Mutating a minibinder against a Bacteroidota nucleotidyltransferase

A phenylalanine sits beside a glutamate on a helix of our target, a nucleotidyltransferase from Bacteroidota. That aromatic ring and a nearby beta strand form part of the site for a 75-residue minibinder. All structures and outcomes here come from computation, and none from experiment.

The target sequence: MEEKLKDTLLLICKLLNKFQVRYVLVGGTAVALNGYYRHSITISGELSDKPDIDIWYNPTYENYYNILKVMQELGQDVTEFMEEQTPDPRKSFFKVEFDDFTLDLLPEIKANIKFMEADKRKGTVEFEGTEVHFINYSDLIEDKKATARKKDLEDIERLRDIRGEE

The starting binder: QRDDRRYFRLPYFDRDGRRRIADLLVDEDRLRSPRNGRVRVRARDDDDDDDDDAFLVPYRRDRDGRSRLYRFVRL

Backbone model:
Amino acid sequence: MEEKLKDTLLLICKLLNKFQVRYVLVGGTAVALNGYYRHSITISGELSDKPDIDIWYNPTYENYYNILKVMQELGQDVTEFMEEQTPDPRKSFFKVEFDDFTLDLLPEIKANIKFMEADKRKGTVEFEGTEVHFINYSDLIEDKKATARKKDLEDIERLRDIRGEE
Amino acid sequence: QRDDRRYFRLPYFDRDGRRRIADLLVDEDRLRSPRNGRVRVRARDDDDDDDDDAFLVPYRRDRDGRSRLYRFVRL
């Protein structure tokens, strides 16, 4: 339900903010947030009891270790990563499957867009005192085009309906 | 989308059921949405042209099985 997605976002983004992680939400959650931002309505053709949260993080060393702290706060044993001598944040993907949601932490997206530029254009909404950052409309379209799966093409159409293509 | 595979370093079960970590050519989208935990892969040093099935192995899981952590390192 939409309320479960919001509660999950609050949990995750509160921790991301606590540990000063630079990030933007991408994927299906970003589609919903772009619709909510404009119309205060969650738009989802595939509403699930188990949200899939996709986070694009700025892949610096500092941000990478802050991501590890977020995962540790979520109950994950990250000791081996903390002790790793020469990690490469730019190439490190994490996935955490919980019973009630899935969290994907991505160092990159498919579109040819630099994180710092997307970060400058990002959308921000506030839920219950917690800032939530997400990839803006134009960058999301580019990422969906670069991915080009059937579901991504459907998301592009949905996003264009939100804007009215003026 | 055709040949959009990339090499990732990930844990898997080999044919003998042993847990290994290797550099595998795999579809990134399949890593994120595997069918029954199974993905089609090709090992870098494999002489066989055929892709093999690999079963993703969580890097860590908590004691009560409530979560599973995976890490994939792109090469």
């Amino acid at each position: 339900m939409e309320e479960k997605l919001k509660d999950t976002l609050l949990l995750i983004c509160k921790l991301l903010n606590k540990f000063q992680v630079r990030y933007v939400l991408v994927g299906g959650t970003a589609v919903a947030l772009n619709g909510y931002y404009r119309h205060s309505i969650t738009i989802s053709g595939e509403l699930s009891d188990k949200p899939d949260i996709d986070i694009w993080y700025n892949p610096t060393y500092e941000n990478y270790y802050n991501i590890l702290k977020v995962m540790q706060e979520l109950g994950q044993d990250v000791t081996e990563f903390m002790e790793e001598q020469t990690p490469d944040p730019r190439k490190s993907f994490f996935k955490v499957e919980f019973d009630d949601f899935t969290l994907d932490l991505l160092p990159e997206i498919k579109a040819n867009i630099k994180f710092m530029e997307a970060d400058k254009r990002k959308g921000t909404v506030e839920f219950e005192g917690t800032e939530v950052h997400f990839i803006n409309y134009s960058d999301l379209i580019e990422d969906k085009k670069a991915t080009a799966r059937k579901k991504d093409l459907e998301d592009i159409e949905r996003l264009r309906d939100i804007r009215g293509e003026e | 989308q055709r040949d959009d595979r990339r090499y990732f370093r990930l844990p898997y079960f080999d044919r003998d059921g042993r847990r290994r970590i290797a550099d595998l050519l795999v579809d990134e989208d399949r890593l994120r949405s595997p069918r029954n935990g199974r993905v089609r892969v090709r090992a870098r040093d494999d002489d066989d042209d055929d892709d093999d099935d690999a079963f993703l192995v969580p890097y860590r899981r908590d004691r009560d099985g409530r979560s599973r952590l995976y890490r994939f390192v792109r090469l």

In the starting model, the binder's fifth strand pairs with the target's backbone at Phe93, Lys95 and Glu97, while its fourth strand reaches the helix carrying Glu80 and Phe81. Each variant mutates the best binder so far, called the reference, and is compared with it.

Problem: Quick sanity check on L31M: predicted gain, loss, or wash?

Solution: A predicted loss. Leu31, in a binder loop, only grazes the target's Lys95, yet with methionine the model cannot place the binder confidently. So faint a contact does little to explain this. The branched leucine may help shape the loop.

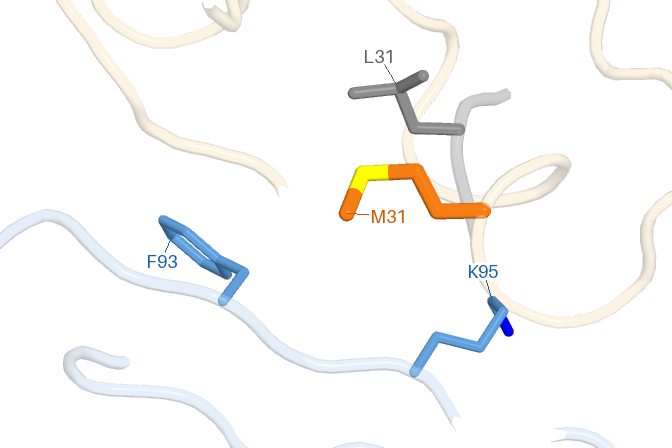
L31M near the target's Phe93 and Lys95, with the old side chain in gray, the new one in orange and target residues in blue. These views use one predicted model apiece and draw its polar contacts as dashes; some don't hold up in repeat predictions, and the text doesn't count them.

Problem: Are Y70R and V73E together predicted to strengthen how the binder holds onto the target?

Solution: No, predicted binding gets weaker. Both lie on the binder's fifth strand. Tyr70 pairs with the backbone of the target's Lys95, rests against Lys95 and Glu97, and hydrogen-bonds to Glu97, while Val73 just brushes the target's Lys91. The variant has no reliable pose. Replacing two good strand formers may unsettle the pairing, but we cannot separate their effects.

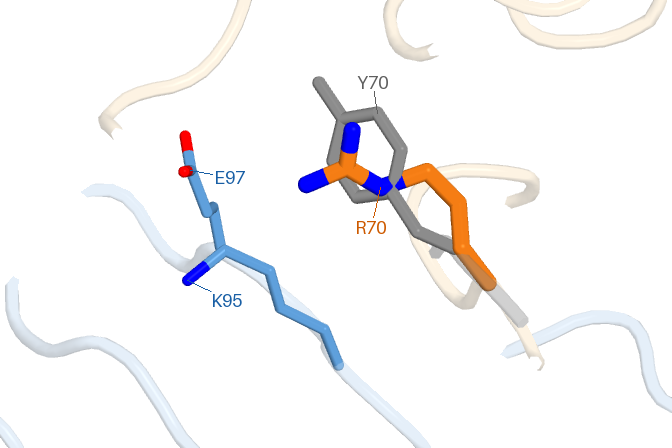
Y70R beside the target's Lys95 and Glu97.

Problem: What is your best estimate of whether S67E strengthens, weakens or preserves binding?

Solution: It roughly preserves it, by this prediction. At the start of the fifth strand, glutamate keeps serine's contact with the target's Phe98 but drops its hydrogen bond to Gln76. Other changes may offset each other: the binder loses links to the target's Glu80, Glu97 and Asp99 and gains contacts with Phe81 and Arg149. Ser67 stays.

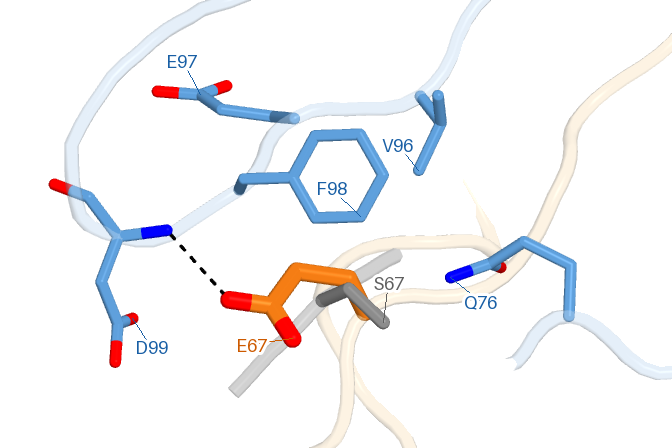
S67E with the target's Gln76 and the stretch from Val96 to Asp99.

Problem: Quick check on L69D: does the model see a gain, a loss, or a wash?

Solution: A large predicted loss. Leu69, on the fifth strand, lies against the target's Gln76, and aspartate leaves no trustworthy pose. The target has hydrophobic residues nearby, including Val78 and Val96, so a short, charged side chain probably pays for shedding water there. Aspartate is also a poor strand former.

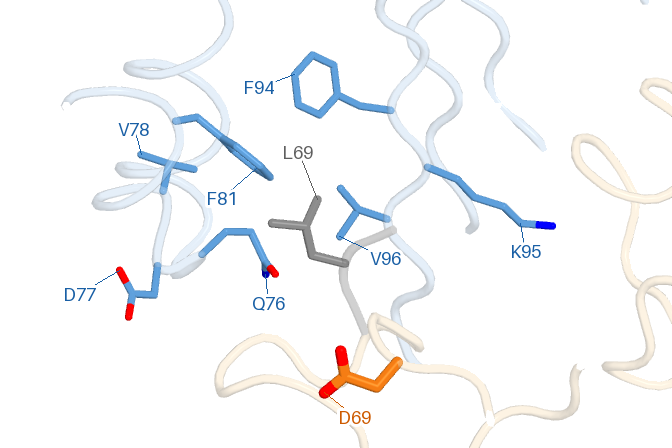
L69D laid onto the earlier design's pose, near the target's Gln76, Val78, Phe81 and Val96.

Problem: Is P58Y expected to strengthen the binder's hold?

Solution: Yes, predicted binding is much stronger. Pro58, on the fourth strand, has no lasting contact with the target, whereas tyrosine lies against Glu80 and Phe81. Its ring plausibly covers exposed helix surface, and removing proline may also help the strand.

The pose shifts too. The binder's Arg6 gains a salt bridge to Glu97, Phe8 moves from the target's Phe93 to Lys95, and Arg9 approaches the like-charged Arg149. Salt bridges to the target's Lys110 and Asp54 disappear. This variant becomes the reference.

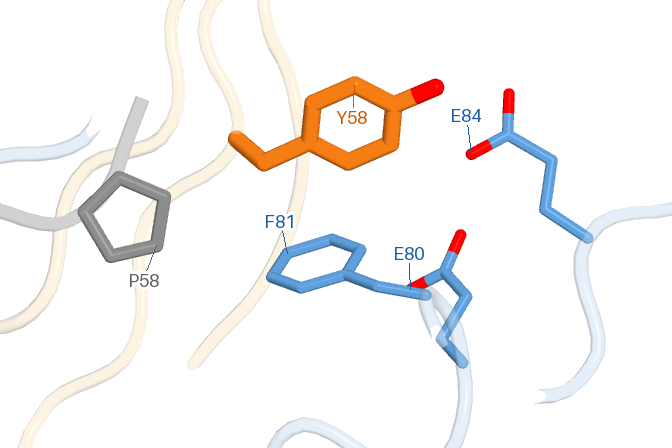
P58Y by the target's Glu80, Phe81 and Glu84, with the old binder laid onto the new pose.

Problem: Could you estimate whether Y70F strengthens, weakens or preserves binding?

Solution: It weakens it greatly, by this estimate. The binder's Tyr70 now pairs with the backbone of the target's Lys95 and leans on that residue. Phenylalanine lacks only the hydroxyl, yet the pose becomes uncertain. That hydroxyl has no steady hydrogen bond to the target in the reference, so the contacts leave this result unexplained.

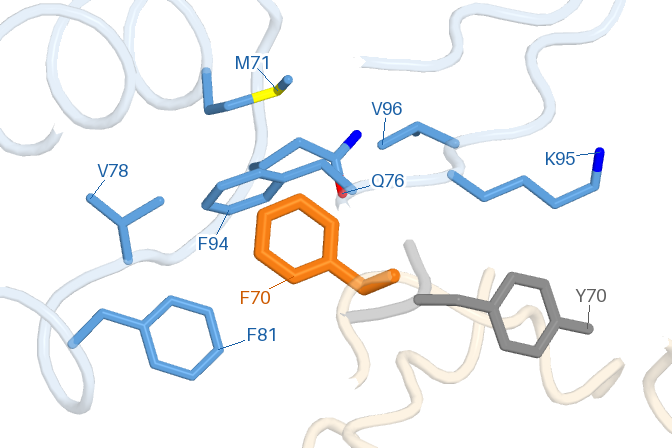
Y70F with target residues including Phe81, Phe94, Lys95 and Val96.

Problem: Quick sanity check on R6H: predicted gain, loss, or wash?

Solution: A loss, in the model. Arg6, on the first strand, forms a salt bridge with the target's Glu97. Histidine, shorter and mostly uncharged, makes no lasting contact, and the binder's packing against Lys91, Ala111 and Asn112 also slips. Reaching Glu97 seems to take a long, positive side chain.

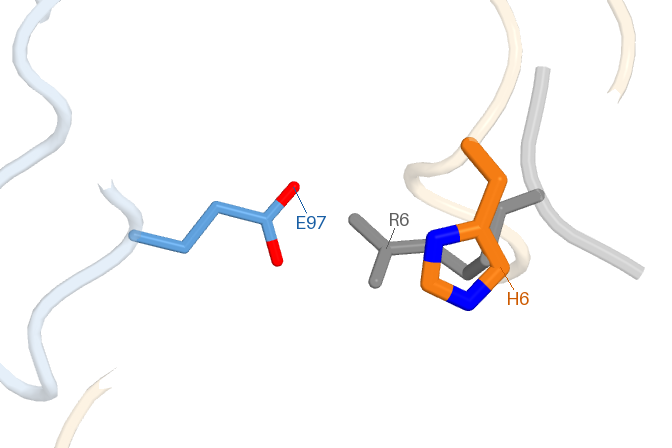
R6H and the target's Glu97.

Problem: Does Y58V strengthen the modelled hold on the target?

Solution: No, predicted binding gets much weaker. The binder's Tyr58 covers the target's Glu80 and Phe81, and with valine no dependable pose emerges. Valine suits strands well, so this suggests that tyrosine offers more than the removal of proline. The reach of its ring probably matters.

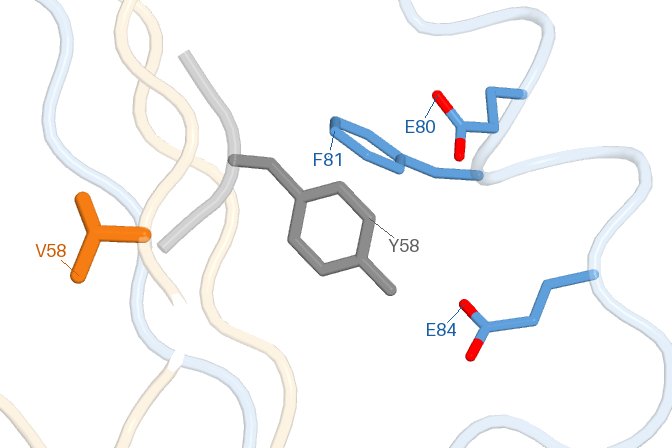
Y58V laid onto the earlier design's pose, by the target's Glu80, Phe81 and Glu84.

Problem: What is your best estimate for P11I: stronger, weaker or preserved binding?

Solution: Weaker, by this prediction. Proline and isoleucine at this first-strand position both touch the target's Ile109 and Lys110. Elsewhere, the binder's Tyr58 loses contact with Glu80 and its Arg60 gains contact with Phe81. The local contacts offer no explanation, though proline's rigidity may hold the strand in a useful shape.

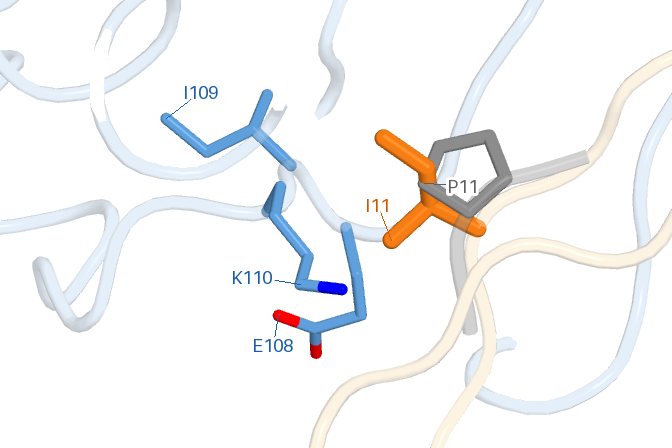
P11I against the target's Glu108, Ile109 and Lys110.

Problem: Quick check on R71W: computed gain, loss, or wash?

Solution: A large computed loss. From the fifth strand, Arg71 lies against the target's Phe81 and Phe94, hydrogen-bonds to Tyr64 and Ser92, and forms a salt bridge with Glu84. Tryptophan touches the same aromatic residues and Ser92 but makes none of those polar bonds. The pocket appears to need both arginine's greasy stem and its charged tip.

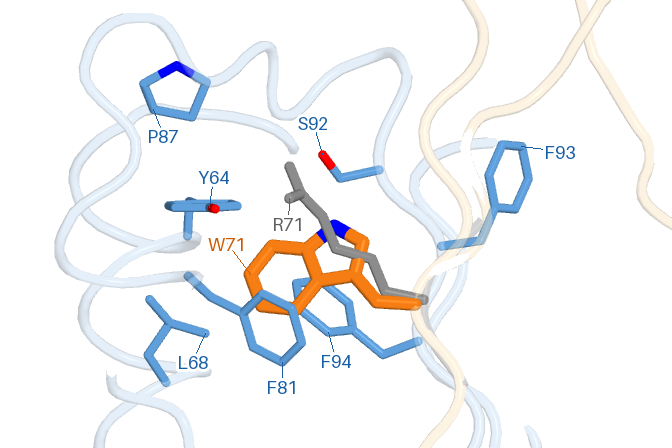
R71W among the target's Tyr64, Phe81, Ser92 and Phe94.

Problem: Is R19Y predicted to strengthen the binder's hold?

Solution: No, predicted binding weakens. Arg19, on the second strand, lies along the target's Lys110 to Asn112 and hydrogen-bonds to Asn112 and the backbone of Ile109 and Ala111. Tyrosine keeps only the contact with Lys110, which the binder's Phe13 now touches too. A single hydroxyl is probably a poor substitute for arginine's spread of hydrogen-bond donors.

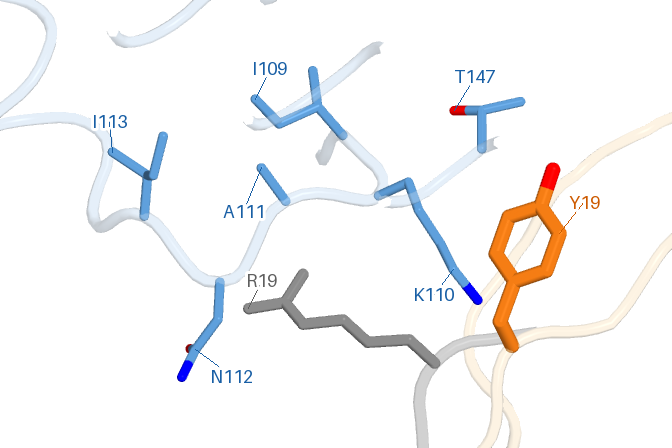
R19Y beside the target loop from Ile109 to Ile113.

Problem: Could you estimate whether R19Y with Y58R strengthens, weakens or preserves binding?

Solution: The pair weakens it greatly, by this estimate. The binder's Tyr19 again gives up arginine's hydrogen bonds. Arg58 still touches the target's Glu80 and Phe81 and adds a salt bridge to Glu80, but Arg71 loses its bond to the target's Ser92 and Phe72 comes off Phe93. The drop exceeds that of R19Y alone, suggesting that a salt bridge cannot replace the ring at position 58.

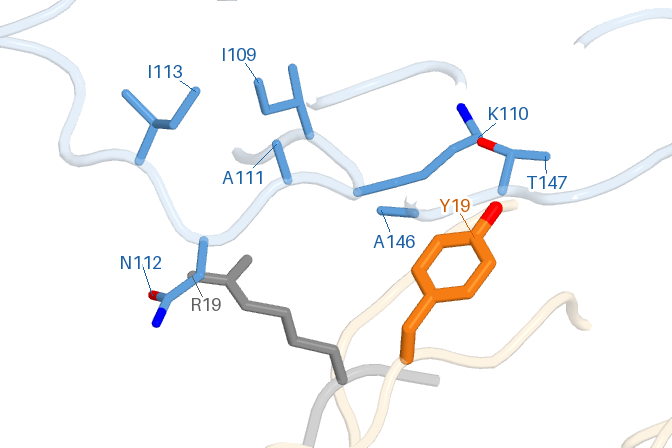
R19Y in the double variant, with the target's Ile109 to Ile113, Ala146 and Thr147.

Problem: Quick sanity check on F13V: predicted gain, loss, or wash?

Solution: A predicted gain. Both side chains at this first-strand position touch the target's Glu108, and the binder's Arg19 stops packing against Ala111. The contacts do not account for the improvement, though a compact strand former may fit better beside a charged loop. This variant becomes the reference.

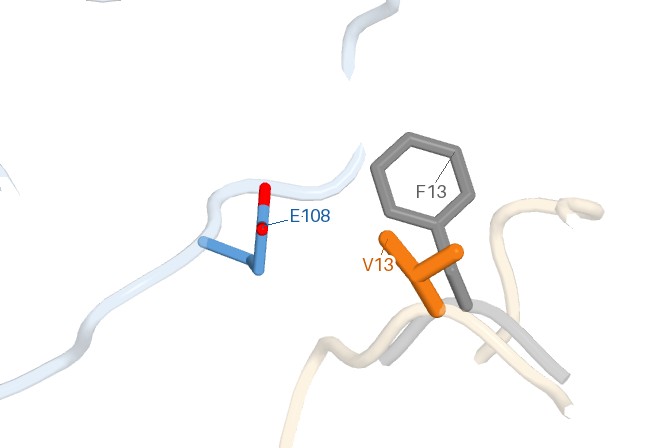
F13V next to the target's Glu108.

Problem: Are R19L and R74V together expected to strengthen the hold?

Solution: No, modelled binding gets weaker. The binder's Arg19 now has a salt bridge to the target's Glu108 and a hydrogen bond to the Ile109 backbone. Leucine loses both, though it still touches Lys110 and Asn112. On the fifth strand, Val74 keeps arginine's backbone bond and packing with the target's Lys91 while removing a like-charge pairing. Position 19 is the likelier cause, but neither mutation is tested alone.

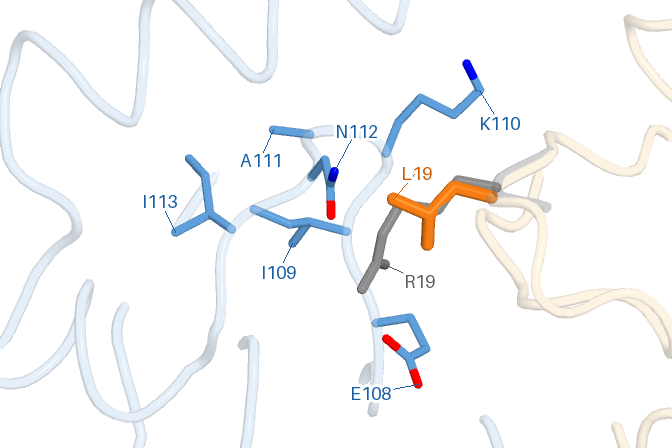
R19L along the target loop from Glu108 to Ile113.

Problem: What is your best estimate of whether D62S with R68V strengthens, weakens or preserves binding?

Solution: The pair strengthens it, by this prediction. Binder loop position 62 has no lasting target contact either way, and Val68 keeps arginine's backbone bond to the target's Glu97. Nearby, the binder's Arg66 gains a salt bridge to Asp99 and Tyr70 settles against Glu97. Farther off, its Pro11 reaches Leu106 and Tyr58 leaves Glu80. Valine may steady the fifth strand, but the credit cannot be divided. Both mutations join the reference.

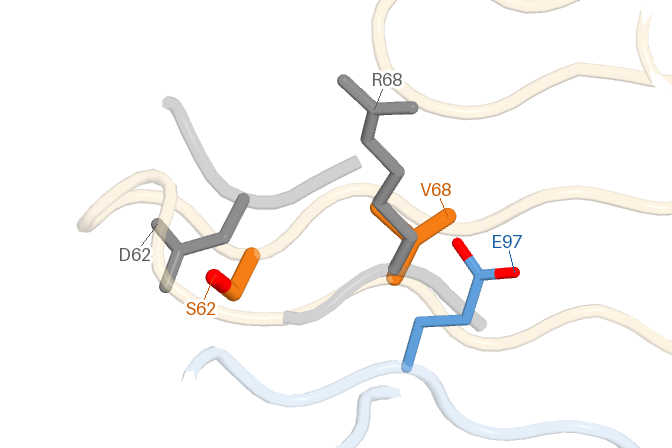
R68V and D62S, with the target's Glu97.

Problem: Quick check on R74W: does the model see a gain, a loss, or a wash?

Solution: A predicted wash. Tryptophan keeps the backbone bond and packing with the target's Lys91 and removes the neighboring positive charge of the binder's Arg74. Meanwhile the binder's Pro11 loses contact with Lys110, and its Tyr12 with Phe93. These effects may cancel, or the side chain may matter little here. Arg74 stays.

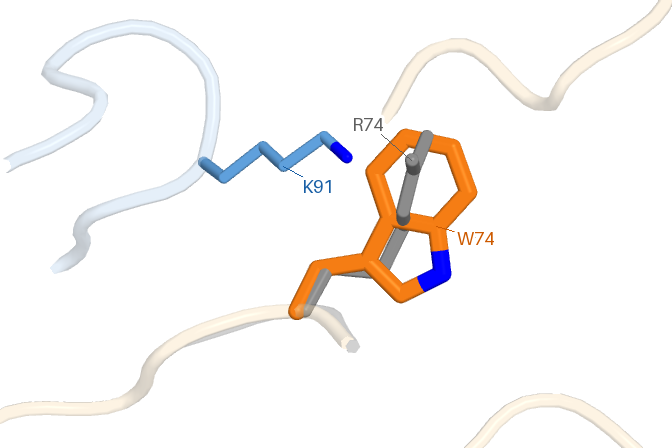
R74W beside the target's Lys91.

The best design overall carries F13V, P58Y, D62S and R68V. It has a confidently modelled interface and is predicted to bind far better than the start.

Its sequence: QRDDRRYFRLPYVDRDGRRRIADLLVDEDRLRSPRNGRVRVRARDDDDDDDDDAFLVYYRRSRDGRSVLYRFVRL

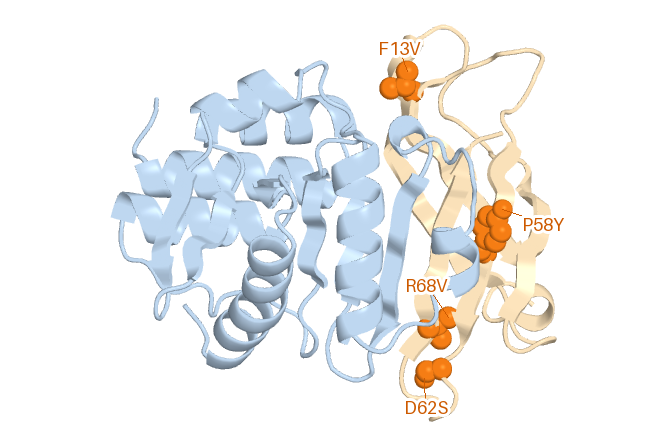
The final complex, with the target in pale blue, the binder in pale orange and side chains that differ from the start as orange spheres.

So what does this target want? The predictions favor a binder strand paired with the target's backbone at Lys91, Phe93, Lys95 and Glu97. Along that binder strand, they favor Leu69 against Gln76, Tyr70 over Lys95, and Arg71 in the aromatic pocket, where it can also bond to Tyr64, Ser92 and Glu84. Binder positions 67 and 74 each tolerate the single substitution tried.

Around this core, the predictions favor tyrosine at binder position 58 against the target's Phe81, and arginines at 6 and 19 to meet Glu97 and the loop from Glu108 to Asn112. They also favor keeping the binder's Pro11 and Leu31, using compact valine at 13, and pairing Ser62 with Val68.

They argue against aspartate at binder position 69, valine or arginine at 58, and even the modest swap to phenylalanine at 70. They also discourage trading a well-bonded arginine for a ring, which can keep some of the packing while losing the polar bonds.